# Mutations in a minibinder against a DUF4365 domain-containing protein

An arginine stood out on the target, a DUF4365 domain-containing protein, as a long, positively charged side chain among nonpolar helical neighbours. All structures and binding effects here were computed rather than measured, and may be mistaken.

Target sequence: MKPKYNYHYNMIKGRVAEAIIKELFQVNGYRVYDYGMERTLPQAIENGKNLKDEMAYRVRNMPDFLVQDIKSGVLNYVEVKYRVKGSFTLKDIENNPYETTCFIIVSKENIQWISFAELTEGKILPASNEKNIENNTKFHLKNELISEYKAYAKAFFEGVK

Starting binder sequence: MTRRERRRAREARYFEDLFVIAGLYLAGPPRIAERLRAAFPGKTPDEAVDELFRQYDEWEARQ

Folding the sequences together gives this model.
Amino acid sequence: MKPKYNYHYNMIKGRVAEAIIKELFQVNGYRVYDYGMERTLPQAIENGKNLKDEMAYRVRNMPDFLVQDIKSGVLNYVEVKYRVKGSFTLKDIENNPYETTCFIIVSKENIQWISFAELTEGKILPASNEKNIENNTKFHLKNELISEYKAYAKAFFEGVK
Amino acid sequence: MTRRERRRAREARYFEDLFVIAGLYLAGPPRIAERLRAAFPGKTPDEAVDELFRQYDEWEARQ
Repeated sequence: MKPKYNYHYNMIKGRVAEAIIKELFQVNGYRVYDYGMERTLPQAIENGKNLKDEMAYRVRNMPDFLVQDIKSGVLNYVEVKYRVKGSFTLKDIENNPYETTCFIIVSKENIQWISFAELTEGKILPASNEKNIENNTKFHLKNELISEYKAYAKAFFEGVK
Repeated sequence: MTRRERRRAREARYFEDLFVIAGLYLAGPPRIAERLRAAFPGKTPDEAVDELFRQYDEWEARQ
């Protein structure tokens, strides 16, 4: 990593985490749609006061991606978070209307998985290696590719905080 | 939001998108080199990263 760019990387670390996970799904044969596309939000559409509040609420919580299994056509919401430390719990998704979302938590040491349903059942991601993405029950991701993309995350995030 | 502010926001997103591609290239995914090269025709991926940050620094200084 070139040190002169560390400032720029700190500004985009969450976006890089999203891109790493998008590539991981793509190399595993999934189609990935960018769902939280602010450029497609109708800037010219003026909704009533209540509709504007609901639109802002839903836009604010839009998952990063829709991930599609090509064979079955099944779509899943996926949200990617970059995390330095701390647990991921139900509080982190308070008031989120996308109740079928799968959360993927990227750090420099690991890529972890937890679903919205698991969080509402009281499960958490502690600050440990528990709930590694290799153990996910929704997507078929090859272990060698998971290891490769963990290494890309480590290479990038070693230079950011 | 004024027209000038909207233009600045579009330009900032353009740079942010390319920074993400550049960051991935430097981290090592092999497919990203093609995306970076496509954004900067006639440059190697390393040259493209340097040019991107040069263009950004010039753009930022004019804001």

The 63-residue, three-helix binder served as the current lead at the outset. It could not be placed reliably on the target, so its contacts were unknown. All mutations were in the binder.

## Phenylalanine 19 to tyrosine, arginine 31 to glutamate

This mutant added a hydroxyl in helix 1 and reversed a charge in helix 2. Its interface was predicted to bind worse, and it was dropped. No dependable contacts explained why.

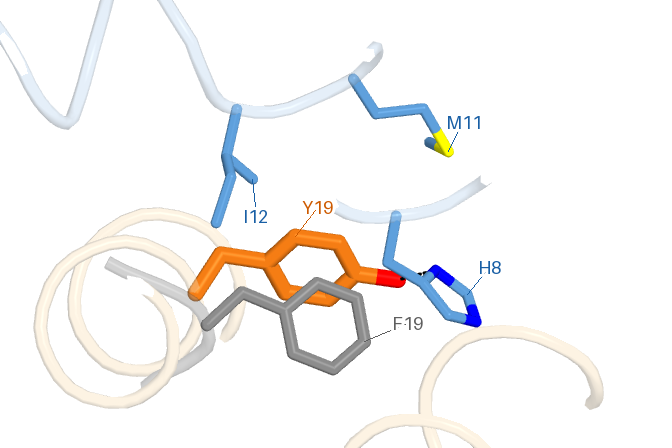
Phenylalanine 19 to tyrosine near target His8, Met11 and Ile12, with the old side chain gray, the new orange and target residues blue. Only one of the repeated predictions is pictured each time, with dashes for its possible hydrogen bonds; some don't hold up in repeat predictions, and the text doesn't count them.

## Glycine 23 to leucine, phenylalanine 53 to histidine

Helix 1 gained bulk, and a ring in helix 3 became polar. Adding both mutations was expected to weaken binding, so neither was kept. The binder's placement remained uncertain.

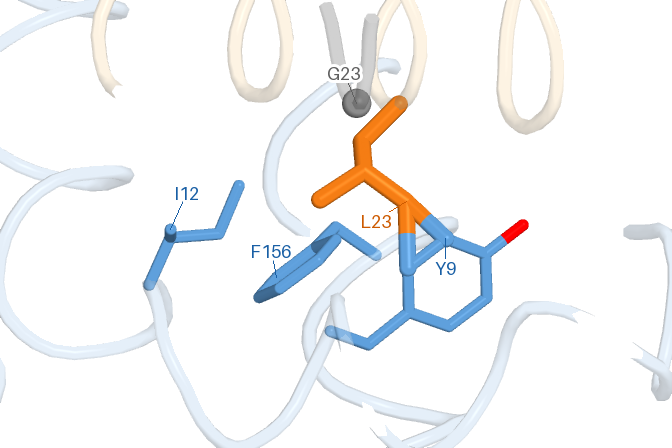
Glycine 23 to leucine, with target Tyr9, Ile12 and Phe156.

## Leucine 26 to isoleucine, aspartate 50 to tyrosine

A side-chain branch moved toward the backbone in helix 1, and a ring replaced an acid in helix 3. The binder ended up with poorer predicted binding and no settled position, so the current lead stood.

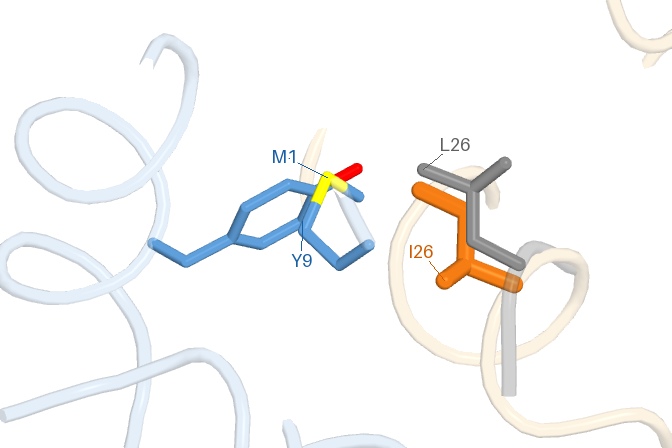
Leucine 26 to isoleucine, with target Met1 and Tyr9.

## Glutamate 16 to proline, alanine 27 to glutamate

Both mutations lay in helix 1. In the current lead they seemed unfavorable to modelled binding and were discarded. Proline lacks a backbone hydrogen-bond donor and may have disturbed the helix.

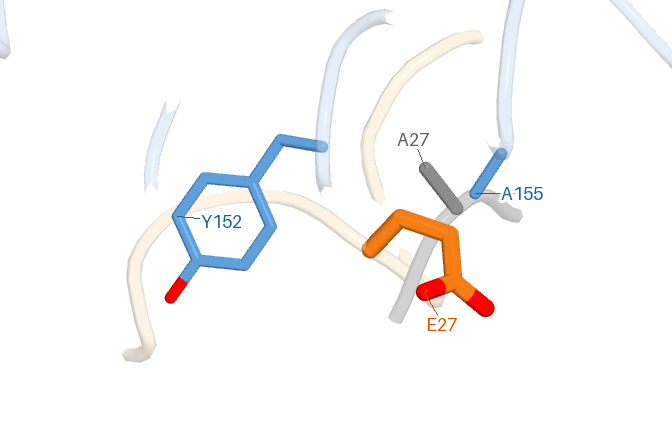
Alanine 27 to glutamate near target Tyr152 and Ala155, with the old binder overlaid on the new pose.

## Aspartate 17 to phenylalanine, isoleucine 32 to asparagine

An acid in helix 1 became aromatic, and a nonpolar residue in helix 2 became polar. The computed interaction lost strength for no identifiable reason, and the current lead remained.

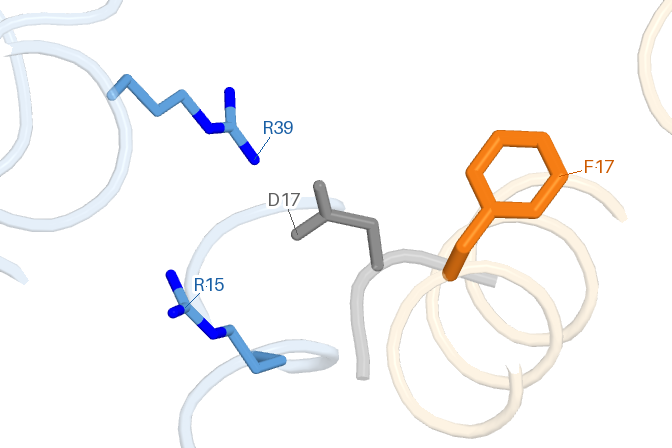
Aspartate 17 to phenylalanine, with target Arg15 and Arg39.

## Phenylalanine 19 to tryptophan, phenylalanine 53 to tyrosine

Aromatic side chains grew in helices 1 and 3. The interface was predicted to bind worse and remained ill defined, so the mutant was set aside.

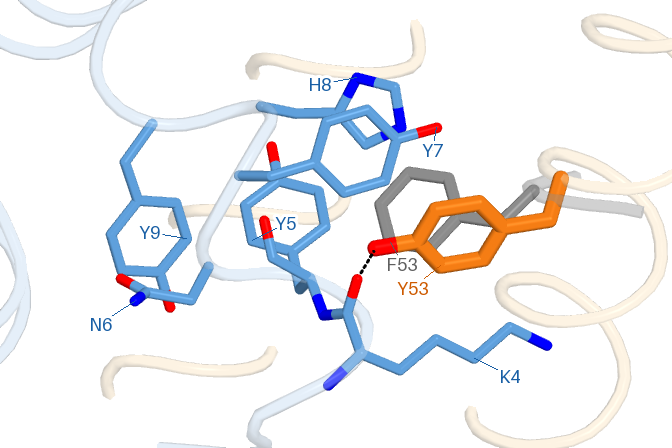
Phenylalanine 53 to tyrosine, with target residues Lys4 through Tyr9.

## Aspartate 17 to serine, isoleucine 32 to arginine

These mutations in helices 1 and 2 made the binder more positive. Adding them was expected to loosen binding, and they were dropped. Losing Ile32 might have impaired nonpolar packing.

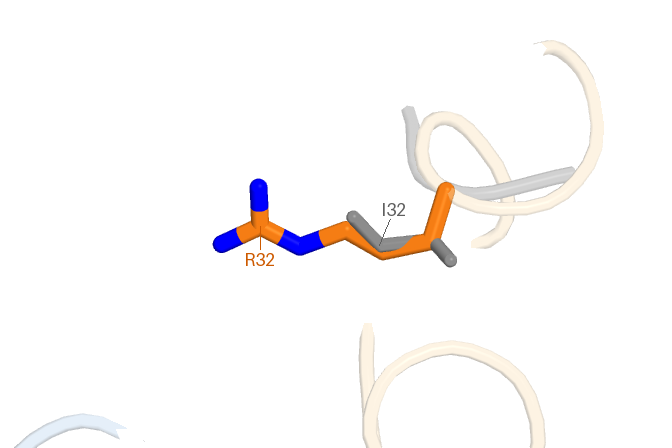
Isoleucine 32 to arginine, with the old binder overlaid on the new pose and no target residue close enough to draw.

## Phenylalanine 19 to tyrosine, tyrosine 56 to aspartate

Tyr19 returned in helix 1, now paired with an acid in helix 3. The binder ended up weaker in prediction and was not retained. Both Tyr19 mutants thus fared worse, though neither isolated that mutation.

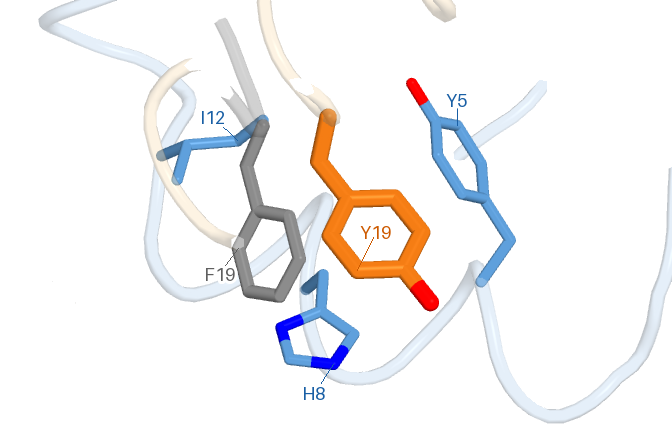
Phenylalanine 19 to tyrosine, with target Tyr5, His8 and Ile12.

## Aspartate 17 to tryptophan, leucine 24 to tyrosine

Large rings were placed two turns apart on helix 1. They appeared unfavorable to computed binding and were discarded. Crowding of that face was possible, but no reliable complex confirmed it.

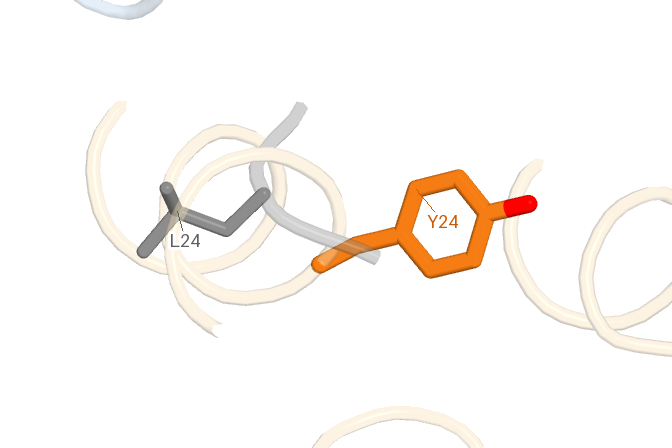
Leucine 24 to tyrosine, with the old binder overlaid on the new pose and no target residue within drawing range.

## Leucine 24 to phenylalanine, arginine 35 to phenylalanine

Helices 1 and 2 each gained a ring, the latter at the cost of a positive charge. The modelled interaction lost strength against the current lead, which stayed. The cause was unresolved.

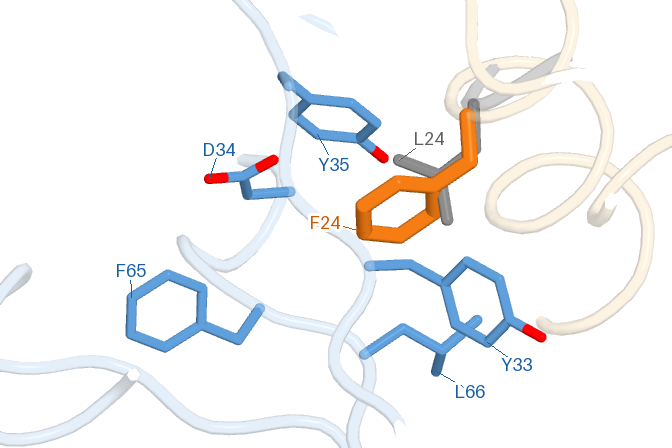
Leucine 24 to phenylalanine near target Tyr33, Tyr35 and Phe65, with the old binder overlaid on the new pose.

## Leucine 24 to alanine, proline 30 to lysine

A helix 1 side chain shrank, and helix 2 lost a rigid proline. Predicted binding at the interface worsened, and the mutant was dropped. Position 24 perhaps needed an intermediate size, although it never changed alone.

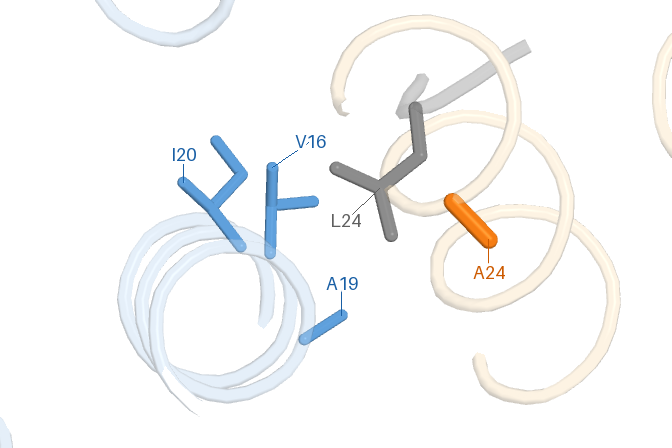
Leucine 24 to alanine, with target Val16, Ala19 and Ile20.

## Glycine 23 to proline, arginine 35 to histidine

Proline entered helix 1, and a mostly neutral ring replaced a charge in helix 2. Adding the pair was predicted to weaken binding, so it was discarded. Position 23 may have had little room for either proline or leucine.

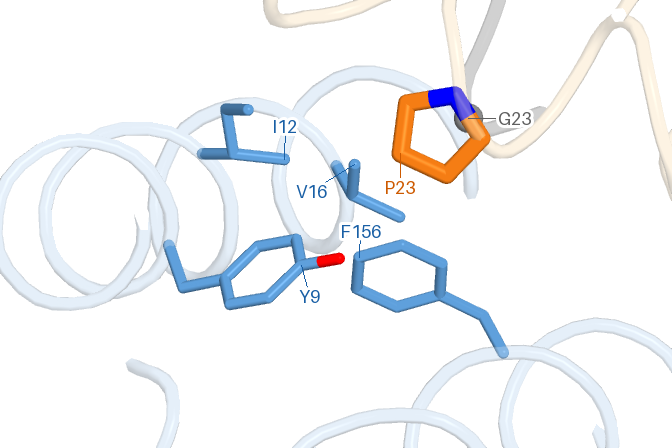
Glycine 23 to proline, with target Tyr9, Ile12, Val16 and Phe156.

## Glutamate 16 to valine, phenylalanine 53 to tryptophan

Helix 1 lost an acid, and a helix 3 ring grew. The binder ended up with worse computed binding, and the current lead held. Like proline, valine removed a potentially useful charge at position 16.

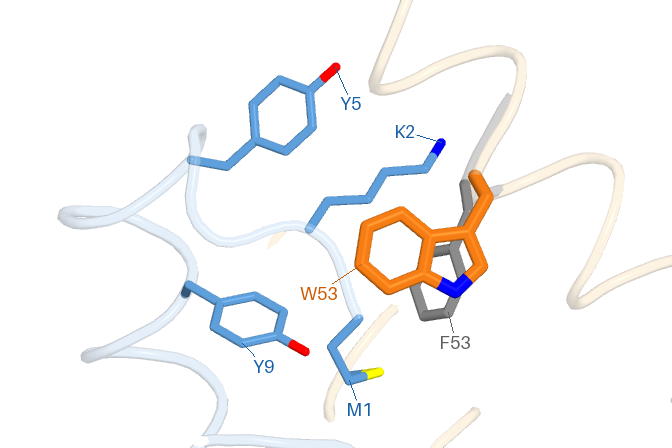
Phenylalanine 53 to tryptophan near target Lys2, Tyr5 and Tyr9, with the old binder overlaid on the new pose.

## Glutamate 16 to tryptophan, arginine 35 to isoleucine

Charged residues in helices 1 and 2 became hydrophobic. This seemed unfavorable to predicted binding and was not kept. Either charge might have mattered, but their partners were unknown.

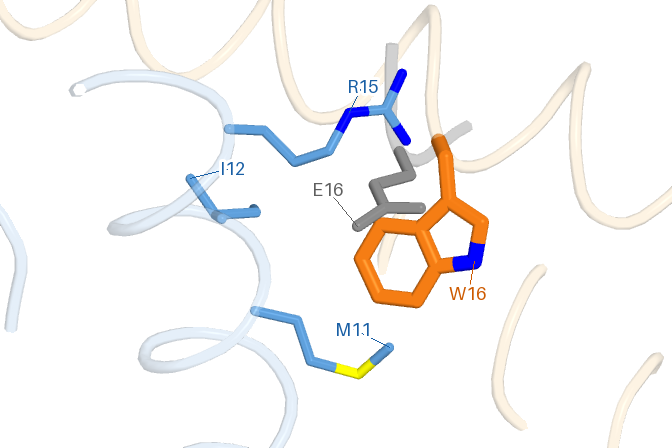
Glutamate 16 to tryptophan, with target Met11, Ile12 and Arg15.

## Tyrosine 56 to isoleucine, aspartate 57 to leucine

Adjacent side chains in helix 3 lost their hydrogen-bonding groups. The computed interaction lost strength, leaving the current lead in place. No trustworthy contacts accounted for this.

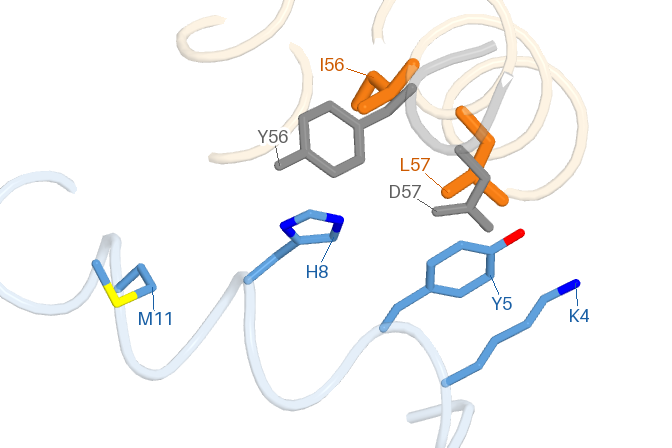
Tyrosine 56 to isoleucine and aspartate 57 to leucine, with target Lys4, Tyr5, His8 and Met11.

## Leucine 26 to glutamate, valine 49 to asparagine

Nonpolar residues in helices 1 and 3 became polar. This mutant's interface was predicted to bind far better, and it became the current lead.

The binder now had a defined position. Its Asn49 rested against target Tyr5 and hydrogen-bonded to target Tyr9, while its Glu26 only grazed target Met1. An amide plausibly suited these tyrosines, which offer both rings and hydroxyls. Neither mutation was tested alone, however, so the gain belonged to the pair.

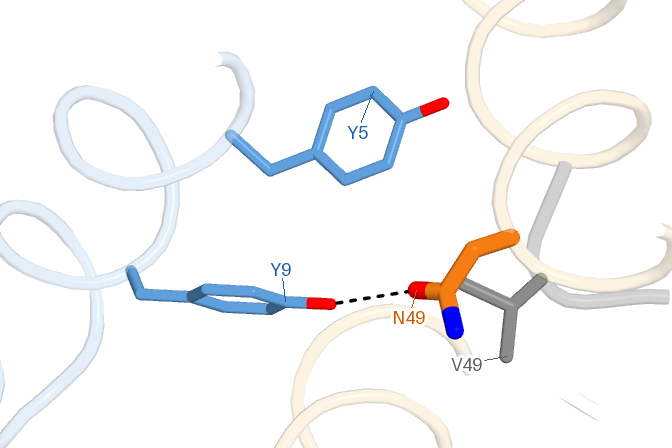
Valine 49 to asparagine, with target Tyr5 and Tyr9.

## Phenylalanine 19 to leucine, proline 29 to methionine

Binder Phe19, in helix 1, had only brushed target His8, Tyr9 and Ile12. Binder Pro29, in the following loop, had lain against target Glu23, Tyr149 and Tyr152. With both replaced, the binder ended up with far better predicted binding and became the current lead.

Leu19 packed against target His8 and Ile12, and Met29 kept the proline's partners. Elsewhere, binder Glu26 gained a hydrogen bond to target Tyr9, binder Ala27 met target Tyr152, and binder Leu24 traded target Val16 for Ala19. Binder Asp17 lost its salt bridge to target Arg39, and binder Ile32 left target Glu23.

Leucine may have fitted more closely than any of the aromatic residues at position 19, while flexible methionine may have adapted to the tyrosine rings. Their contributions could not be separated.

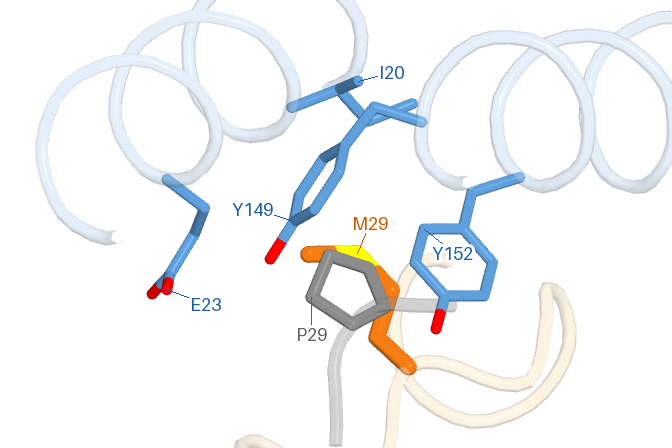
Proline 29 to methionine, with target Ile20, Glu23, Tyr149 and Tyr152.

## Arginine 13 to glutamate, tyrosine 56 to phenylalanine

Binder Arg13, in helix 1, had formed a salt bridge with target Glu38 and leaned on target Arg15, despite the nearby positive charges of that residue and target Arg39. Binder Tyr56, in helix 3, had packed against target His8. After both mutations, the binder was predicted to bind worse, and the current lead was retained.

Glu13 scarcely reached target Arg15, and the bridge to target Glu38 was gone. Phe56 contacted target Tyr5 as well as His8. Target Lys2 switched its salt bridge from binder Asp50 to binder Glu26, which also packed against it. Packing was lost between binder Leu19 and target Ile12, and between binder Phe53 and target Tyr9. These losses probably outweighed any relief of charge repulsion, though either mutation could have been responsible.

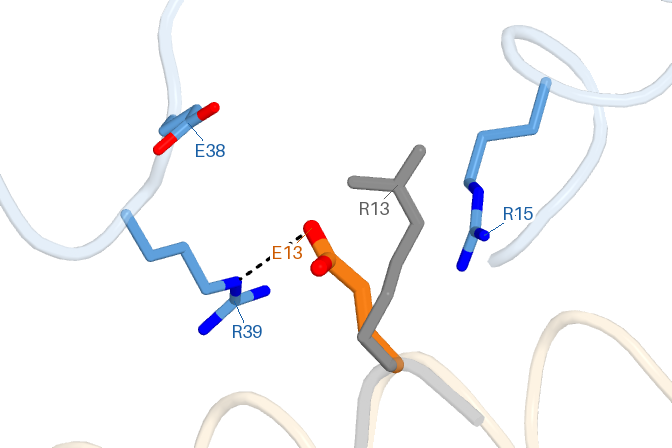
Arginine 13 to glutamate, with target Arg15, Glu38 and Arg39.

## The final design and the target's preferences

The best design combined leucine 26 to glutamate, valine 49 to asparagine, phenylalanine 19 to leucine and proline 29 to methionine. It was predicted to bind far better than the starting binder, through a confidently modelled interface.

Final binder sequence: MTRRERRRAREARYFEDLLVIAGLYEAGMPRIAERLRAAFPGKTPDEANDELFRQYDEWEARQ

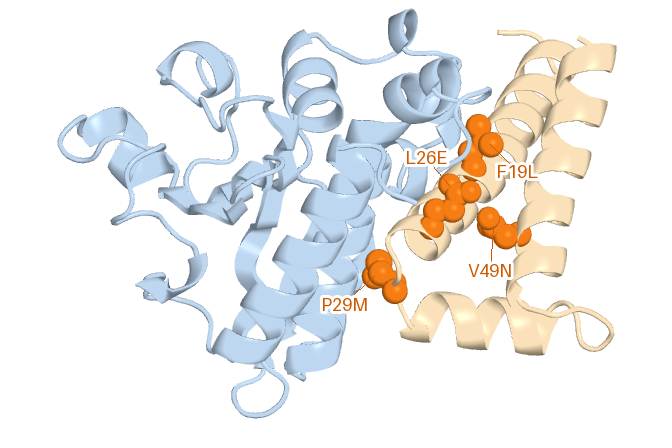
The whole final complex, with the target pale blue, the binder pale orange and side chains differing from the start as orange spheres.

The predictions favored an aliphatic centre on helix 1, where binder Leu19, Val20 and Leu24 covered target Ile12, Val16, Ala19 and Ile20. Nonpolar binder Ala27, Met29 and Pro30 gathered around target Tyr152.

Complementary charges bordered this centre. Binder Glu16 and Asp17 paired with the target's prominent Arg15. Binder arginines met target glutamates: Arg6 with Glu46, Arg13 with Glu38, and Arg31 and Arg35 with Glu23.

Near the target's amino terminus, the models favored rings mixed with polar groups. Binder Phe53 lay against target Lys2, Tyr5 and Tyr9, and binder Tyr56 against target His8. Binder Glu26, Asp57 and Glu60 hydrogen-bonded to target Tyr9, Tyr5 and His8, respectively, and binder Asp50 paired with target Lys2. Binder Asn49 was retained but no longer counted among the main contacts.

With the caveat that every mutation came in a pair, the predictions argued against aromatic residues at binder positions 19 and 24, shrinking Leu24, enlarging Gly23, placing proline in helix 1, and removing the charges at positions 13, 16, 17, 31, 35 and 50.